Client: The target is a bacterial CENP-V/GFA domain-containing protein: MSRVSNMVAEFVATFPTTLRPGVLYVSGAYSTAAHLCCCGCGHEVITPLSRAQWVLTFDGTVSLRPSIGNWTLPCRSHYFIDSGSIRWARRYSEPEIEANREHDRQLLADARIDTPGGRHPLIQYCRSVWRRLRRL

The starting minibinder is: SFSFMEKYIEQFQDLALTEEEFRDILFDAWVYSVLKNGLTEKQIEEQVDSLREFLKIQLEIWRNR

Backbone model:
């Protein structure tokens, strides 16, 4: 796949089995967005939507803040989704990657406490199943 | 199959996560796959045993890294 230069939002009740390039799939019910990595590598990227993680704005075009850094993927892509356009950012140095990993770790810990999609009956069922598996 | 979850967790391989944080990442990846595949509660229940085995393997790998 070739590099993506533009992004359109699709607001969905359920995520499609196959994601199309250049589409940010947004679930309000689960407070989660997903897209194919804009470099064209085919990896799916999940961006939980919360004040501590990614904030989505939509004014007819879609933006996510902050940037998306796919540091562990082979492509190591780093980009902004800004008003429907992909704005490519520089690769981070090793110290910068480590700093962002620490920040991401804190955001993920906070997101576990704040679960915006946790009220949906299917998510509650998934939590009940997961609770049964905690003794591993 | 849990191949999406395996791929998804690769991006966290080098982070200094607690086991609890790693389990939370696995949960998010699993929920995403449930939503993506449109699984019903019955279908989720049918995959519990295979999910349990998958989690045992992934937690063992994580604990030994």
């Amino acid at each position: 796949m070739s590099r993506v230069s533009n992004m359109v939002a699709e607001f969905v009740a359920t995520f499609p089995t196959t994601l199309r390039p250049g589409v940010l799939y947004v679930s309000g019910a689960y407070s989660t967005a997903a897209h194919l990595c804009c470099c064209g590598c085919g990896h799916e990227v999940i961006t939980p939507l919360s004040r501590a993680q990614w904030v989505l704005t939509f004014d007819g075009t879609v933006s996510l803040r902050p940037s998306i850094g796919n540091w562990t993927l082979p492509c190591r892509s780093h980009y902004f989704i800004d008003s429907g356009s992909i704005r490519w950012a520089r690769r981070y140095s090793e110290p910068e990657i480590e700093a962002n990993r620490e920040h991401d770790r804190q955001l993920l810990a906070d997101a576990r406490i704040d679960t915006p999609g946790g009220r949906h009956p299917l998510i509650q069922y998934c939590r009940s199943v997961w609770r049964r598996l905690r003794r591993l | 199959s849990f191949s999406f979850m395996e791929k998804y967790i690769e991006q966290f391989q080098d982070l200094a996560l607690t086991e609890e944080e790693f389990r939370d990442i696995l949960f998010d990846a699993w929920v995403y796959s449930v939503l993506k595949n449109g699984l019903t509660e019955k279908q989720i229940e049918e995959q519990v045993d295979s999910l349990r085995e998958f989690l045992k393997i992934q937690l063992e790998i994580w604990r030994n890294r």

Consultant: Every structure and outcome here is a computed prediction, with nothing measured in a lab.

Client: Where does the variant with binder leucine 15 to phenylalanine and leucine 26 to glutamine stand against the starting design?

Consultant: Behind it in predicted binding. Originally Leu15 rests against target Arg101, and Leu26 against target Trp130. A polar glutamine may suit that tryptophan poorly, but the variant cannot be placed reliably, and neither mutation can be singled out.

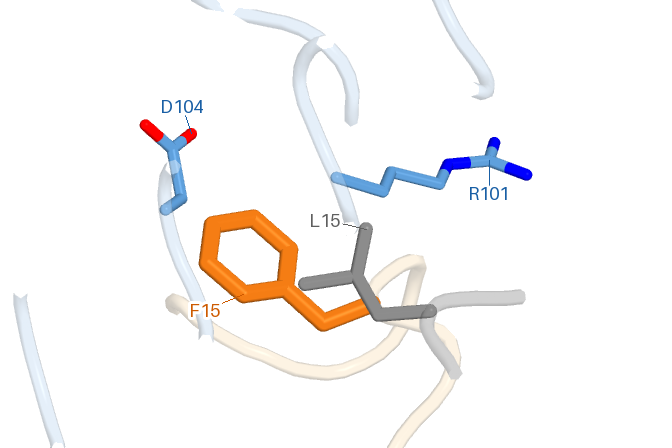
Leucine 15 to phenylalanine near target Arg101 and Asp104, with the old side chain gray, the new orange and target residues blue. Dashes in these pictures mark polar contacts in a single prediction; the discussion ignores those that don't recur across predictions.

Client: Is it true, as my colleague thinks, that arginine 23 to lysine with lysine 36 to arginine weakens binding?

Consultant: No, predicted binding is stronger, and this becomes the parent. Arg36 keeps the lysine's salt bridge to target Glu44 and hydrogen bond to the Thr17 backbone, while adding a bond to the target's Pro16 backbone and packing against its Leu19 and Ile46. Position 23 gives up backbone bonds to target Arg134 and Leu136. Arginine's broad, donor-rich tip at 36 plausibly helps, though the mutations come together.

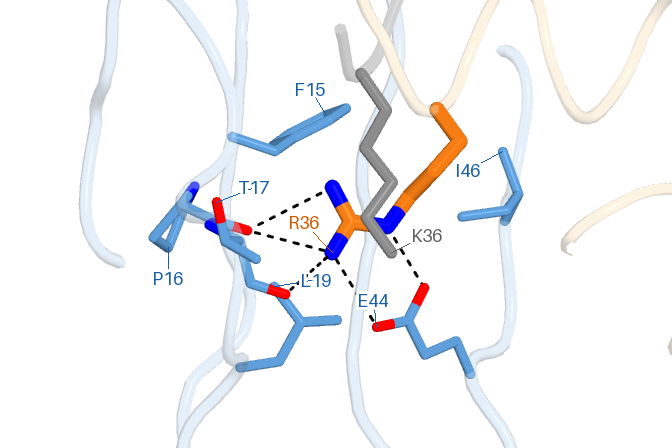
Lysine 36 to arginine among target Pro16, Thr17, Leu19, Glu44 and Ile46.

Client: Should I prioritize phenylalanine 27 to tyrosine with isoleucine 44 to leucine?

Consultant: No, predicted binding falls sharply. Tyr27 keeps target Arg127 and Trp130 but loses Asp114 and Cys126, while binder position 44 still meets target Tyr125. The added hydroxyl may fit badly, although the leucine could contribute.

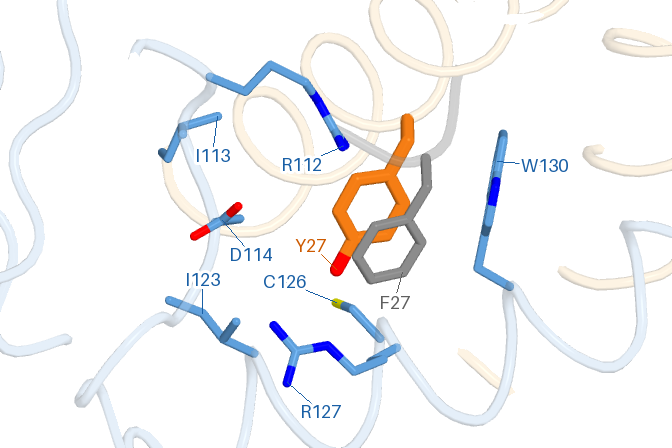
Phenylalanine 27 to tyrosine beside target Asp114, Cys126, Arg127 and Trp130.

Client: What does lysine 56 to glutamate do to complex formation?

Consultant: It is predicted to be strongly disfavored. Neither residue holds a stable contact with the target. Binder Gln11 and Phe12 lose their hold on target Thr72, but the contacts do not explain why.

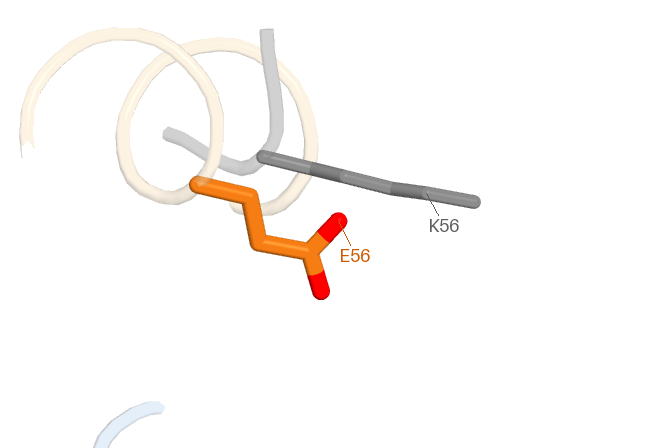
Lysine 56 to glutamate, with no target residue close enough to draw.

Client: How does phenylalanine 12 to glutamine compare with the parent?

Consultant: Far behind in predicted binding. Phe12 packs against target Thr72 and Leu108, whereas glutamine only grazes Thr72, and the binder shifts. This patch seems to need a nonpolar surface.

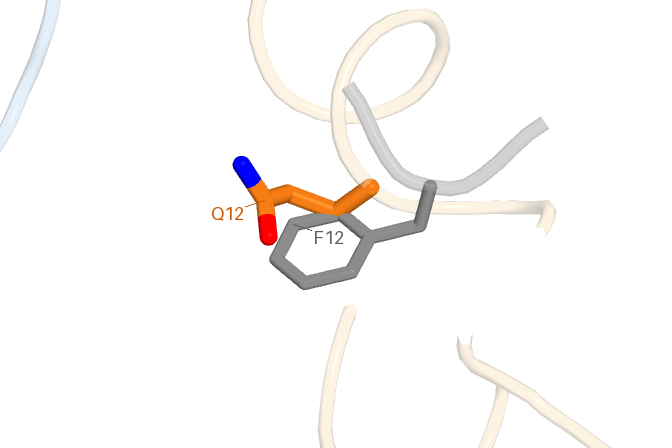
Phenylalanine 12 to glutamine, with the old binder laid onto the new pose.

Client: Is my colleague correct that arginine 36 to glutamate weakens binding?

Consultant: Yes, predicted binding is much weaker. The whole network with target Pro16, Thr17, Leu19, Glu44 and Ile46 disappears, and the binder moves. Glutamate cannot donate those hydrogen bonds and probably repels target Glu44.

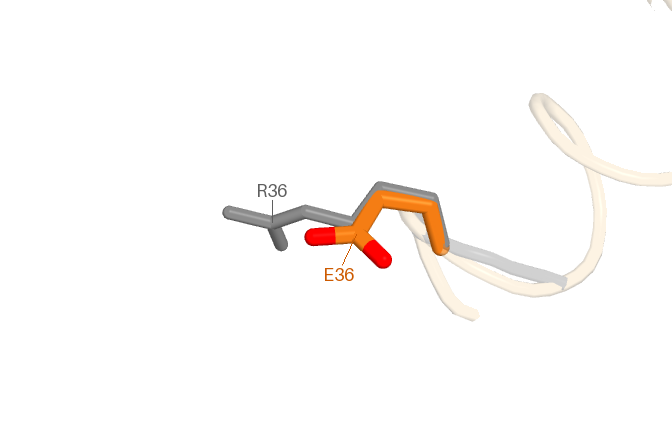
Arginine 36 to glutamate, with the old binder laid onto the new pose.

Client: Is phenylalanine 4 to arginine with glutamate 20 to aspartate worth prioritizing?

Consultant: No, expected binding falls. Arg4 forms a salt bridge with target Glu44, which Phe4 only brushes, but position 20 loses its bridge to target Arg134. Aspartate may be too short to reach, though its share of the decline is unknown.

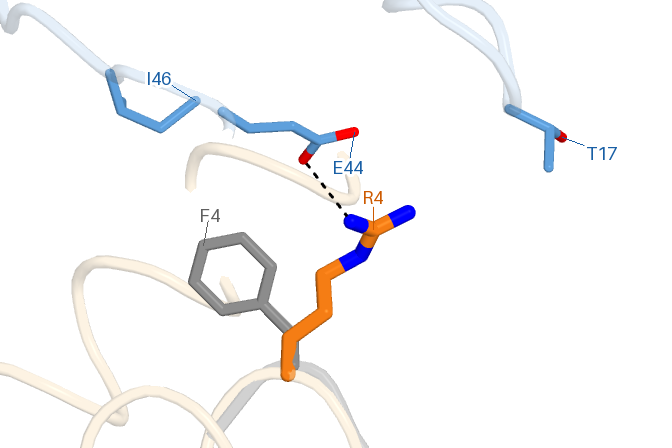
Phenylalanine 4 to arginine near target Thr17, Glu44 and Ile46.

Client: Predict the effect of glutamine 11 to histidine with aspartate 24 to alanine.

Consultant: Complex formation is predicted to be strongly disfavored. His11 loses glutamine's hydrogen bond to target Thr72 and its packing with Leu73, and Ala24 cannot keep the salt bridge to target Arg112. Either loss could matter.

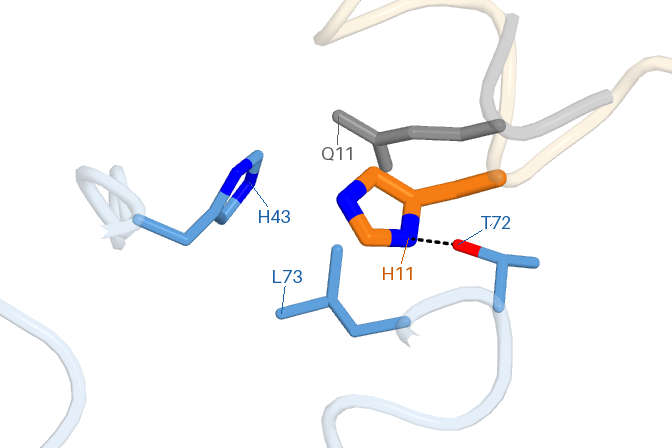
Glutamine 11 to histidine near target His43, Thr72 and Leu73.

Client: Where does phenylalanine 12 to leucine with leucine 17 to tyrosine stand?

Consultant: Far behind the parent in modelled binding. Both original residues lean on target Leu108, so resizing them may disrupt a shared hydrophobic cluster. Without a dependable pose for the variant, that remains a guess.

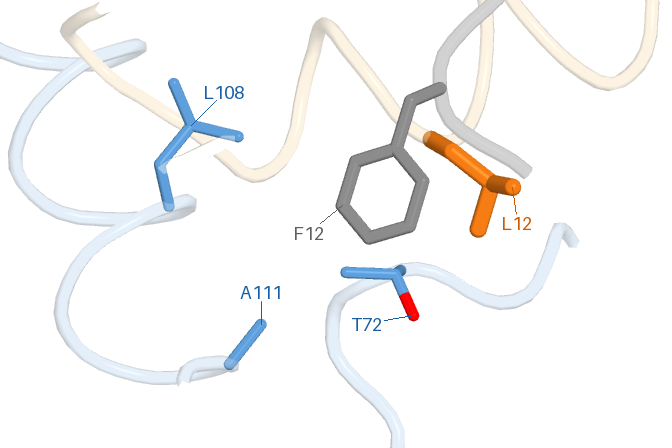
Phenylalanine 12 to leucine, laid onto the parent's pose near target Thr72, Leu108 and Ala111.

Client: Does lysine 7 to asparagine weaken binding, as my colleague thinks?

Consultant: No, predicted binding is much stronger, and this variant becomes the parent. Neither residue steadily touches the target. Elsewhere, the backbone of binder Leu39 gains a hydrogen bond to target Tyr30, and binder Glu45 stops packing against target Tyr125. The effect appears indirect, and the contacts leave its size unexplained.

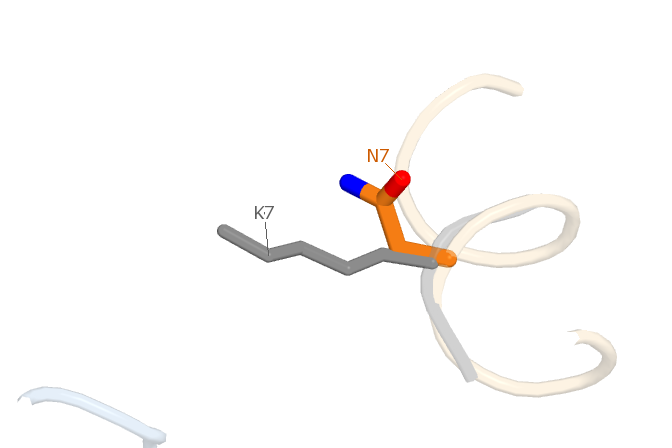
Lysine 7 to asparagine, with no target residue close enough to draw.

Client: Should leucine 55 to valine be a priority?

Consultant: No, computed binding drops steeply. Both residues touch target Trp130, but binder Tyr32 loses target Pro48, and binder Leu39 loses its bond to target Tyr30. Valine branches close to the backbone, which may suit this helix less well.

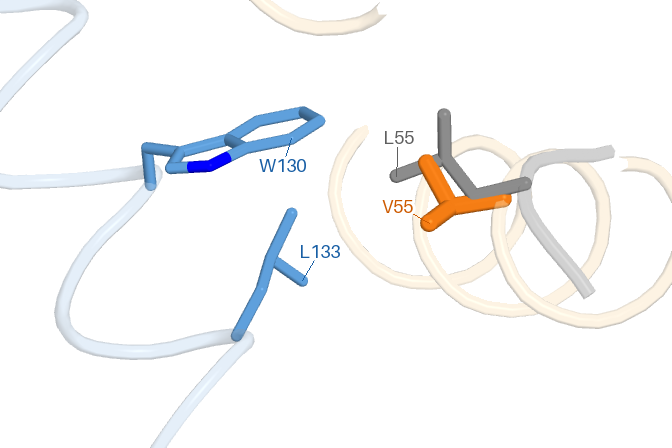
Leucine 55 to valine beside target Trp130 and Leu133.

Client: How does phenylalanine 4 to histidine affect complex formation?

Consultant: It is predicted to be strongly disfavored. Neither side chain has a lasting target contact, so there is no direct explanation, though the contacts with target Pro48 and Tyr30 again disappear.

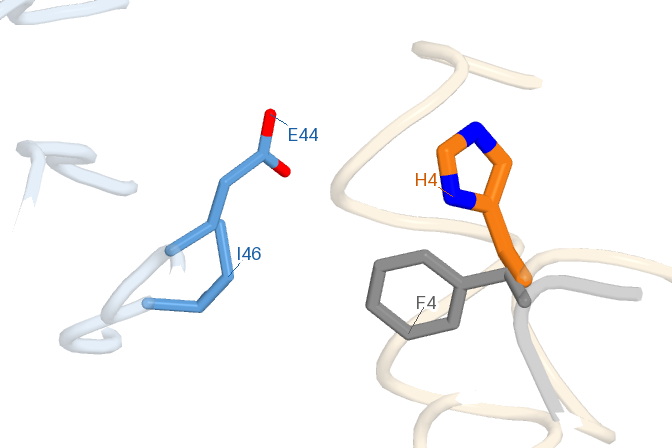
Phenylalanine 4 to histidine near target Glu44 and Ile46.

Client: Where does serine 1 to aspartate together with phenylalanine 4 to histidine stand?

Consultant: Far behind the parent in predicted binding. Position 1 stays off the target, while His4 now hydrogen bonds to target Glu44. The binder shifts, and its Gln11 and Phe12 leave target Thr72, perhaps costing more than the new bond provides.

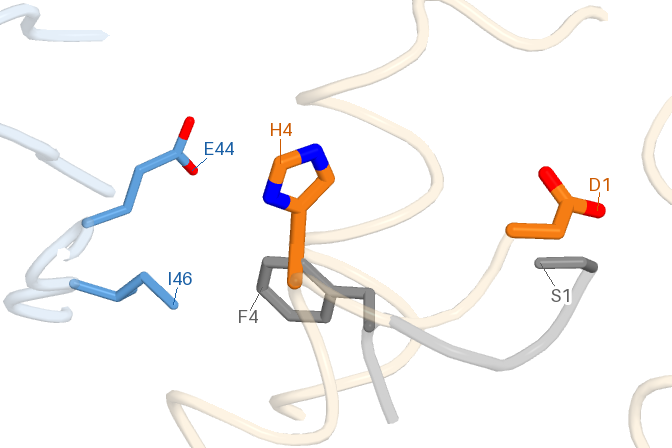
Phenylalanine 4 to histidine and serine 1 to aspartate, with target Glu44 and Ile46.

Client: My colleague thinks glutamate 41 to tyrosine weakens binding. Is that so?

Consultant: Yes, predicted binding is far weaker. Tyr41 keeps the contact with target Tyr125 and adds Leu122, yet the contacts with target Pro48 and Tyr30 are lost. The bulky ring may gain local packing at the expense of the wider fit.

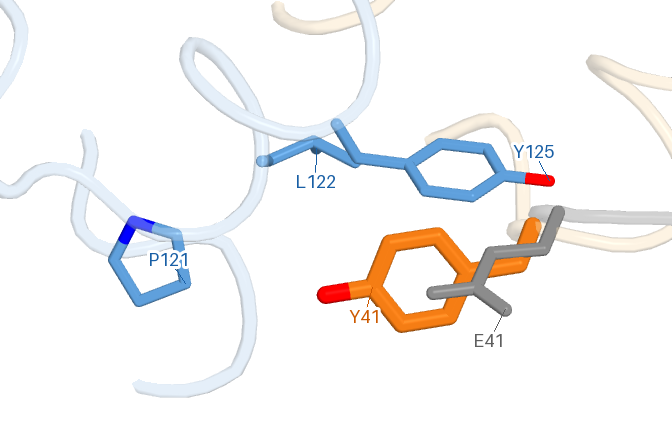
Glutamate 41 to tyrosine beside target Pro121, Leu122 and Tyr125.

Client: Would you prioritize phenylalanine 12 to tryptophan?

Consultant: No, expected binding falls a long way. Trp12 trades target Thr72 and Leu108 for Asp104, and binder Gln11 loses its hydrogen bond. Taken with the earlier variants here, this suggests that phenylalanine's size and shape matter as well as its hydrophobicity.

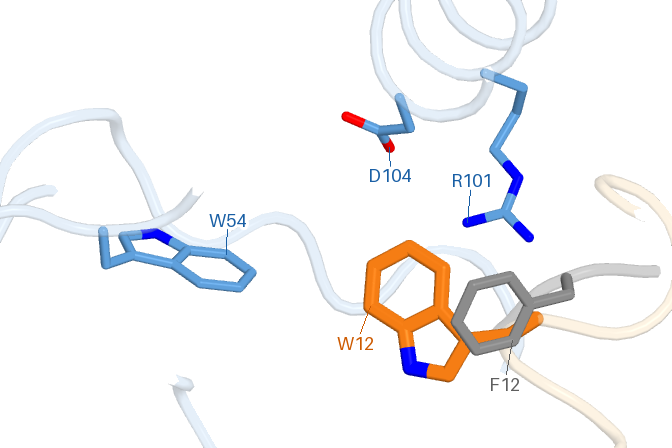
Phenylalanine 12 to tryptophan near target Trp54, Arg101 and Asp104, with the old binder laid onto the new pose.

Client: What do you predict for leucine 15 to glycine with tyrosine 32 to lysine?

Consultant: Complex formation is predicted to be strongly disfavored. In the parent, Leu15 meets target Leu108, and Tyr32 lies against target Ile46, Pro48 and Ile113. Neither replacement holds a contact, and the binder moves. Lost nonpolar packing at either site could be responsible.

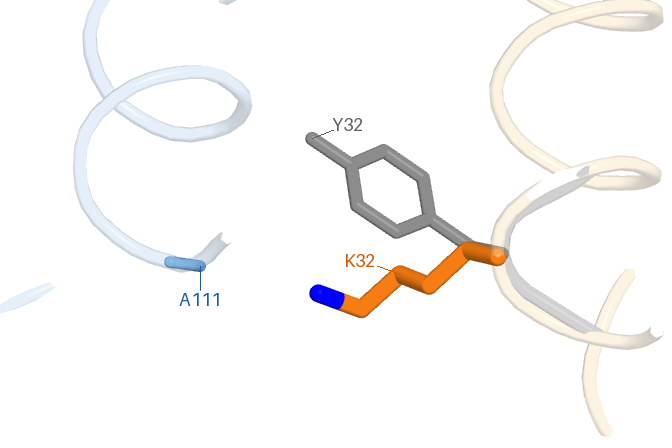
Tyrosine 32 to lysine near target Ala111, with the old binder laid onto the new pose.

Client: How does leucine 55 to isoleucine compare with the parent?

Consultant: Far behind in computed binding. It still touches target Trp130, but contacts with target Pro48 and Tyr30 go, as with valine, and binder Leu35 swaps target Thr32 for Ile46. Isoleucine matches leucine in size, which points to branching near the backbone as the likely problem.

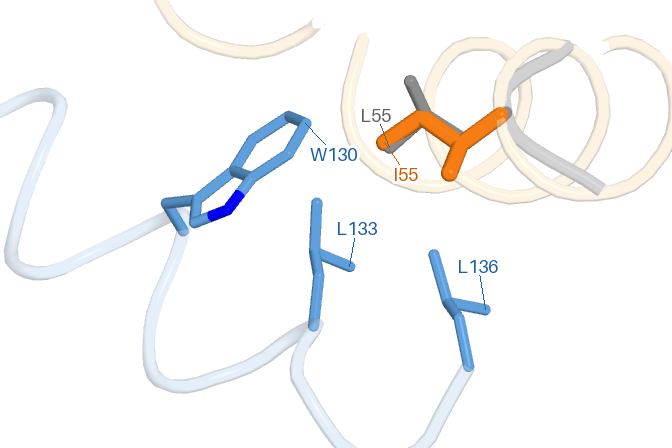
Leucine 55 to isoleucine beside target Trp130, Leu133 and Leu136.

Client: Do you share my colleague's view that leucine 15 to valine weakens binding?

Consultant: Yes, modelled binding is weaker. Position 15 loses its contact with target Leu108, as does binder Glu21. Valine is probably too short to span the gap.

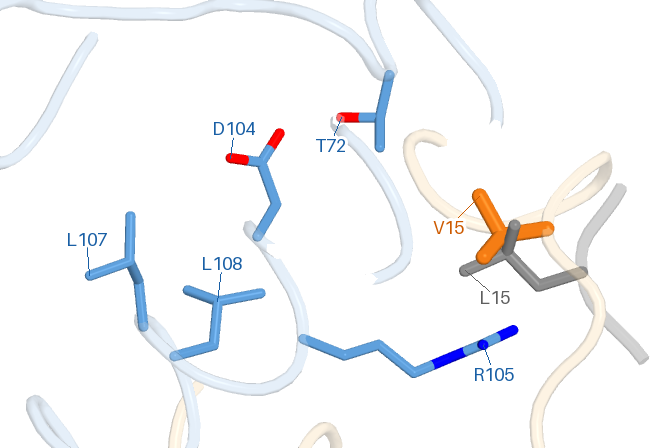
Leucine 15 to valine near target Asp104, Arg105 and Leu108.

Client: Should I prioritize tyrosine 32 to phenylalanine with arginine 36 to lysine?

Consultant: No, predicted binding falls sharply. Phe32 keeps the tyrosine's packing and adds target Thr32. Lys36 retains the salt bridge to target Glu44 and meets Phe15, but loses the bonds to the target's Pro16 and Thr17 and the packing with its Leu19 and Ile46. That suggests charge alone is insufficient, although the missing hydroxyl at 32 may also count.

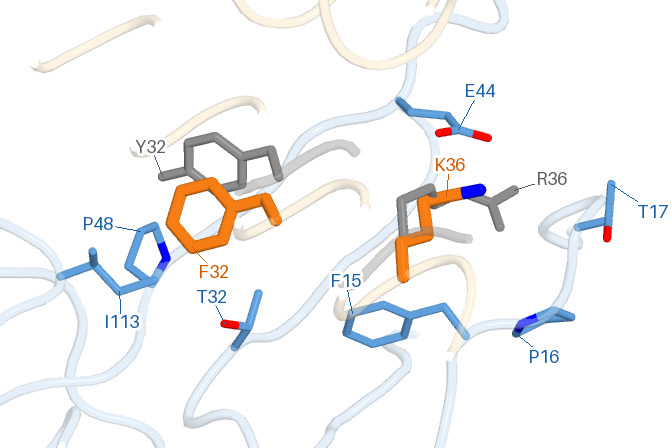
Arginine 36 to lysine and tyrosine 32 to phenylalanine among target Pro16, Thr17, Glu44, Pro48 and Ile113.

Client: Which design is best overall?

Consultant: The one carrying lysine 7 to asparagine, arginine 23 to lysine and lysine 36 to arginine. It has a confidently modelled interface and is predicted to bind far better than the start: SFSFMENYIEQFQDLALTEEEFKDILFDAWVYSVLRNGLTEKQIEEQVDSLREFLKIQLEIWRNR

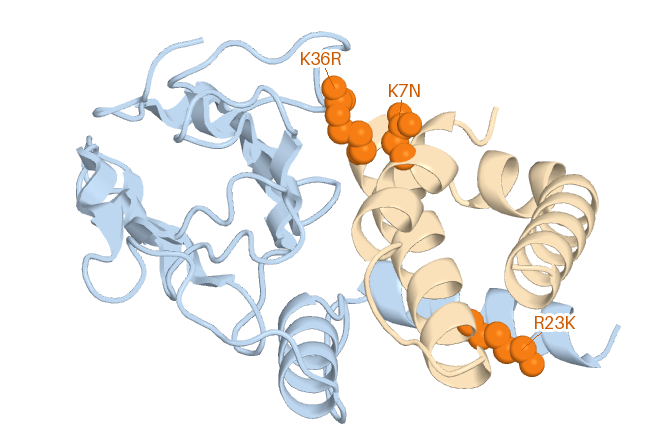
The final complex, with the target pale blue, the binder pale orange and the mutated side chains as orange spheres.

Client: What does this target want from a binder?

Consultant: The predictions favor arginine at binder position 36, reaching both target Glu44 and the backbone of Pro16 and Thr17. They favor phenylalanine at 12 and leucines at 15 and 17 around target Leu108, glutamine at 11 for target Thr72, and aspartates at 24 and 28 for target Arg112. Binder Leu26, Phe27, Trp30 and Leu55 cover target Trp130, and an aromatic ring at 32 covers target Ile46 and Pro48. Several of these preferences rest only on paired mutations or modelled contacts. Asn7, Phe4 and Lys56 are worth keeping in the binder despite lacking stable target contacts.

The predictions argue against glutamate at 36 or 56, valine or isoleucine at 55, tyrosine at 41, shortening 15 and resizing 12. They also discourage gaining one local contact at the cost of established ones elsewhere.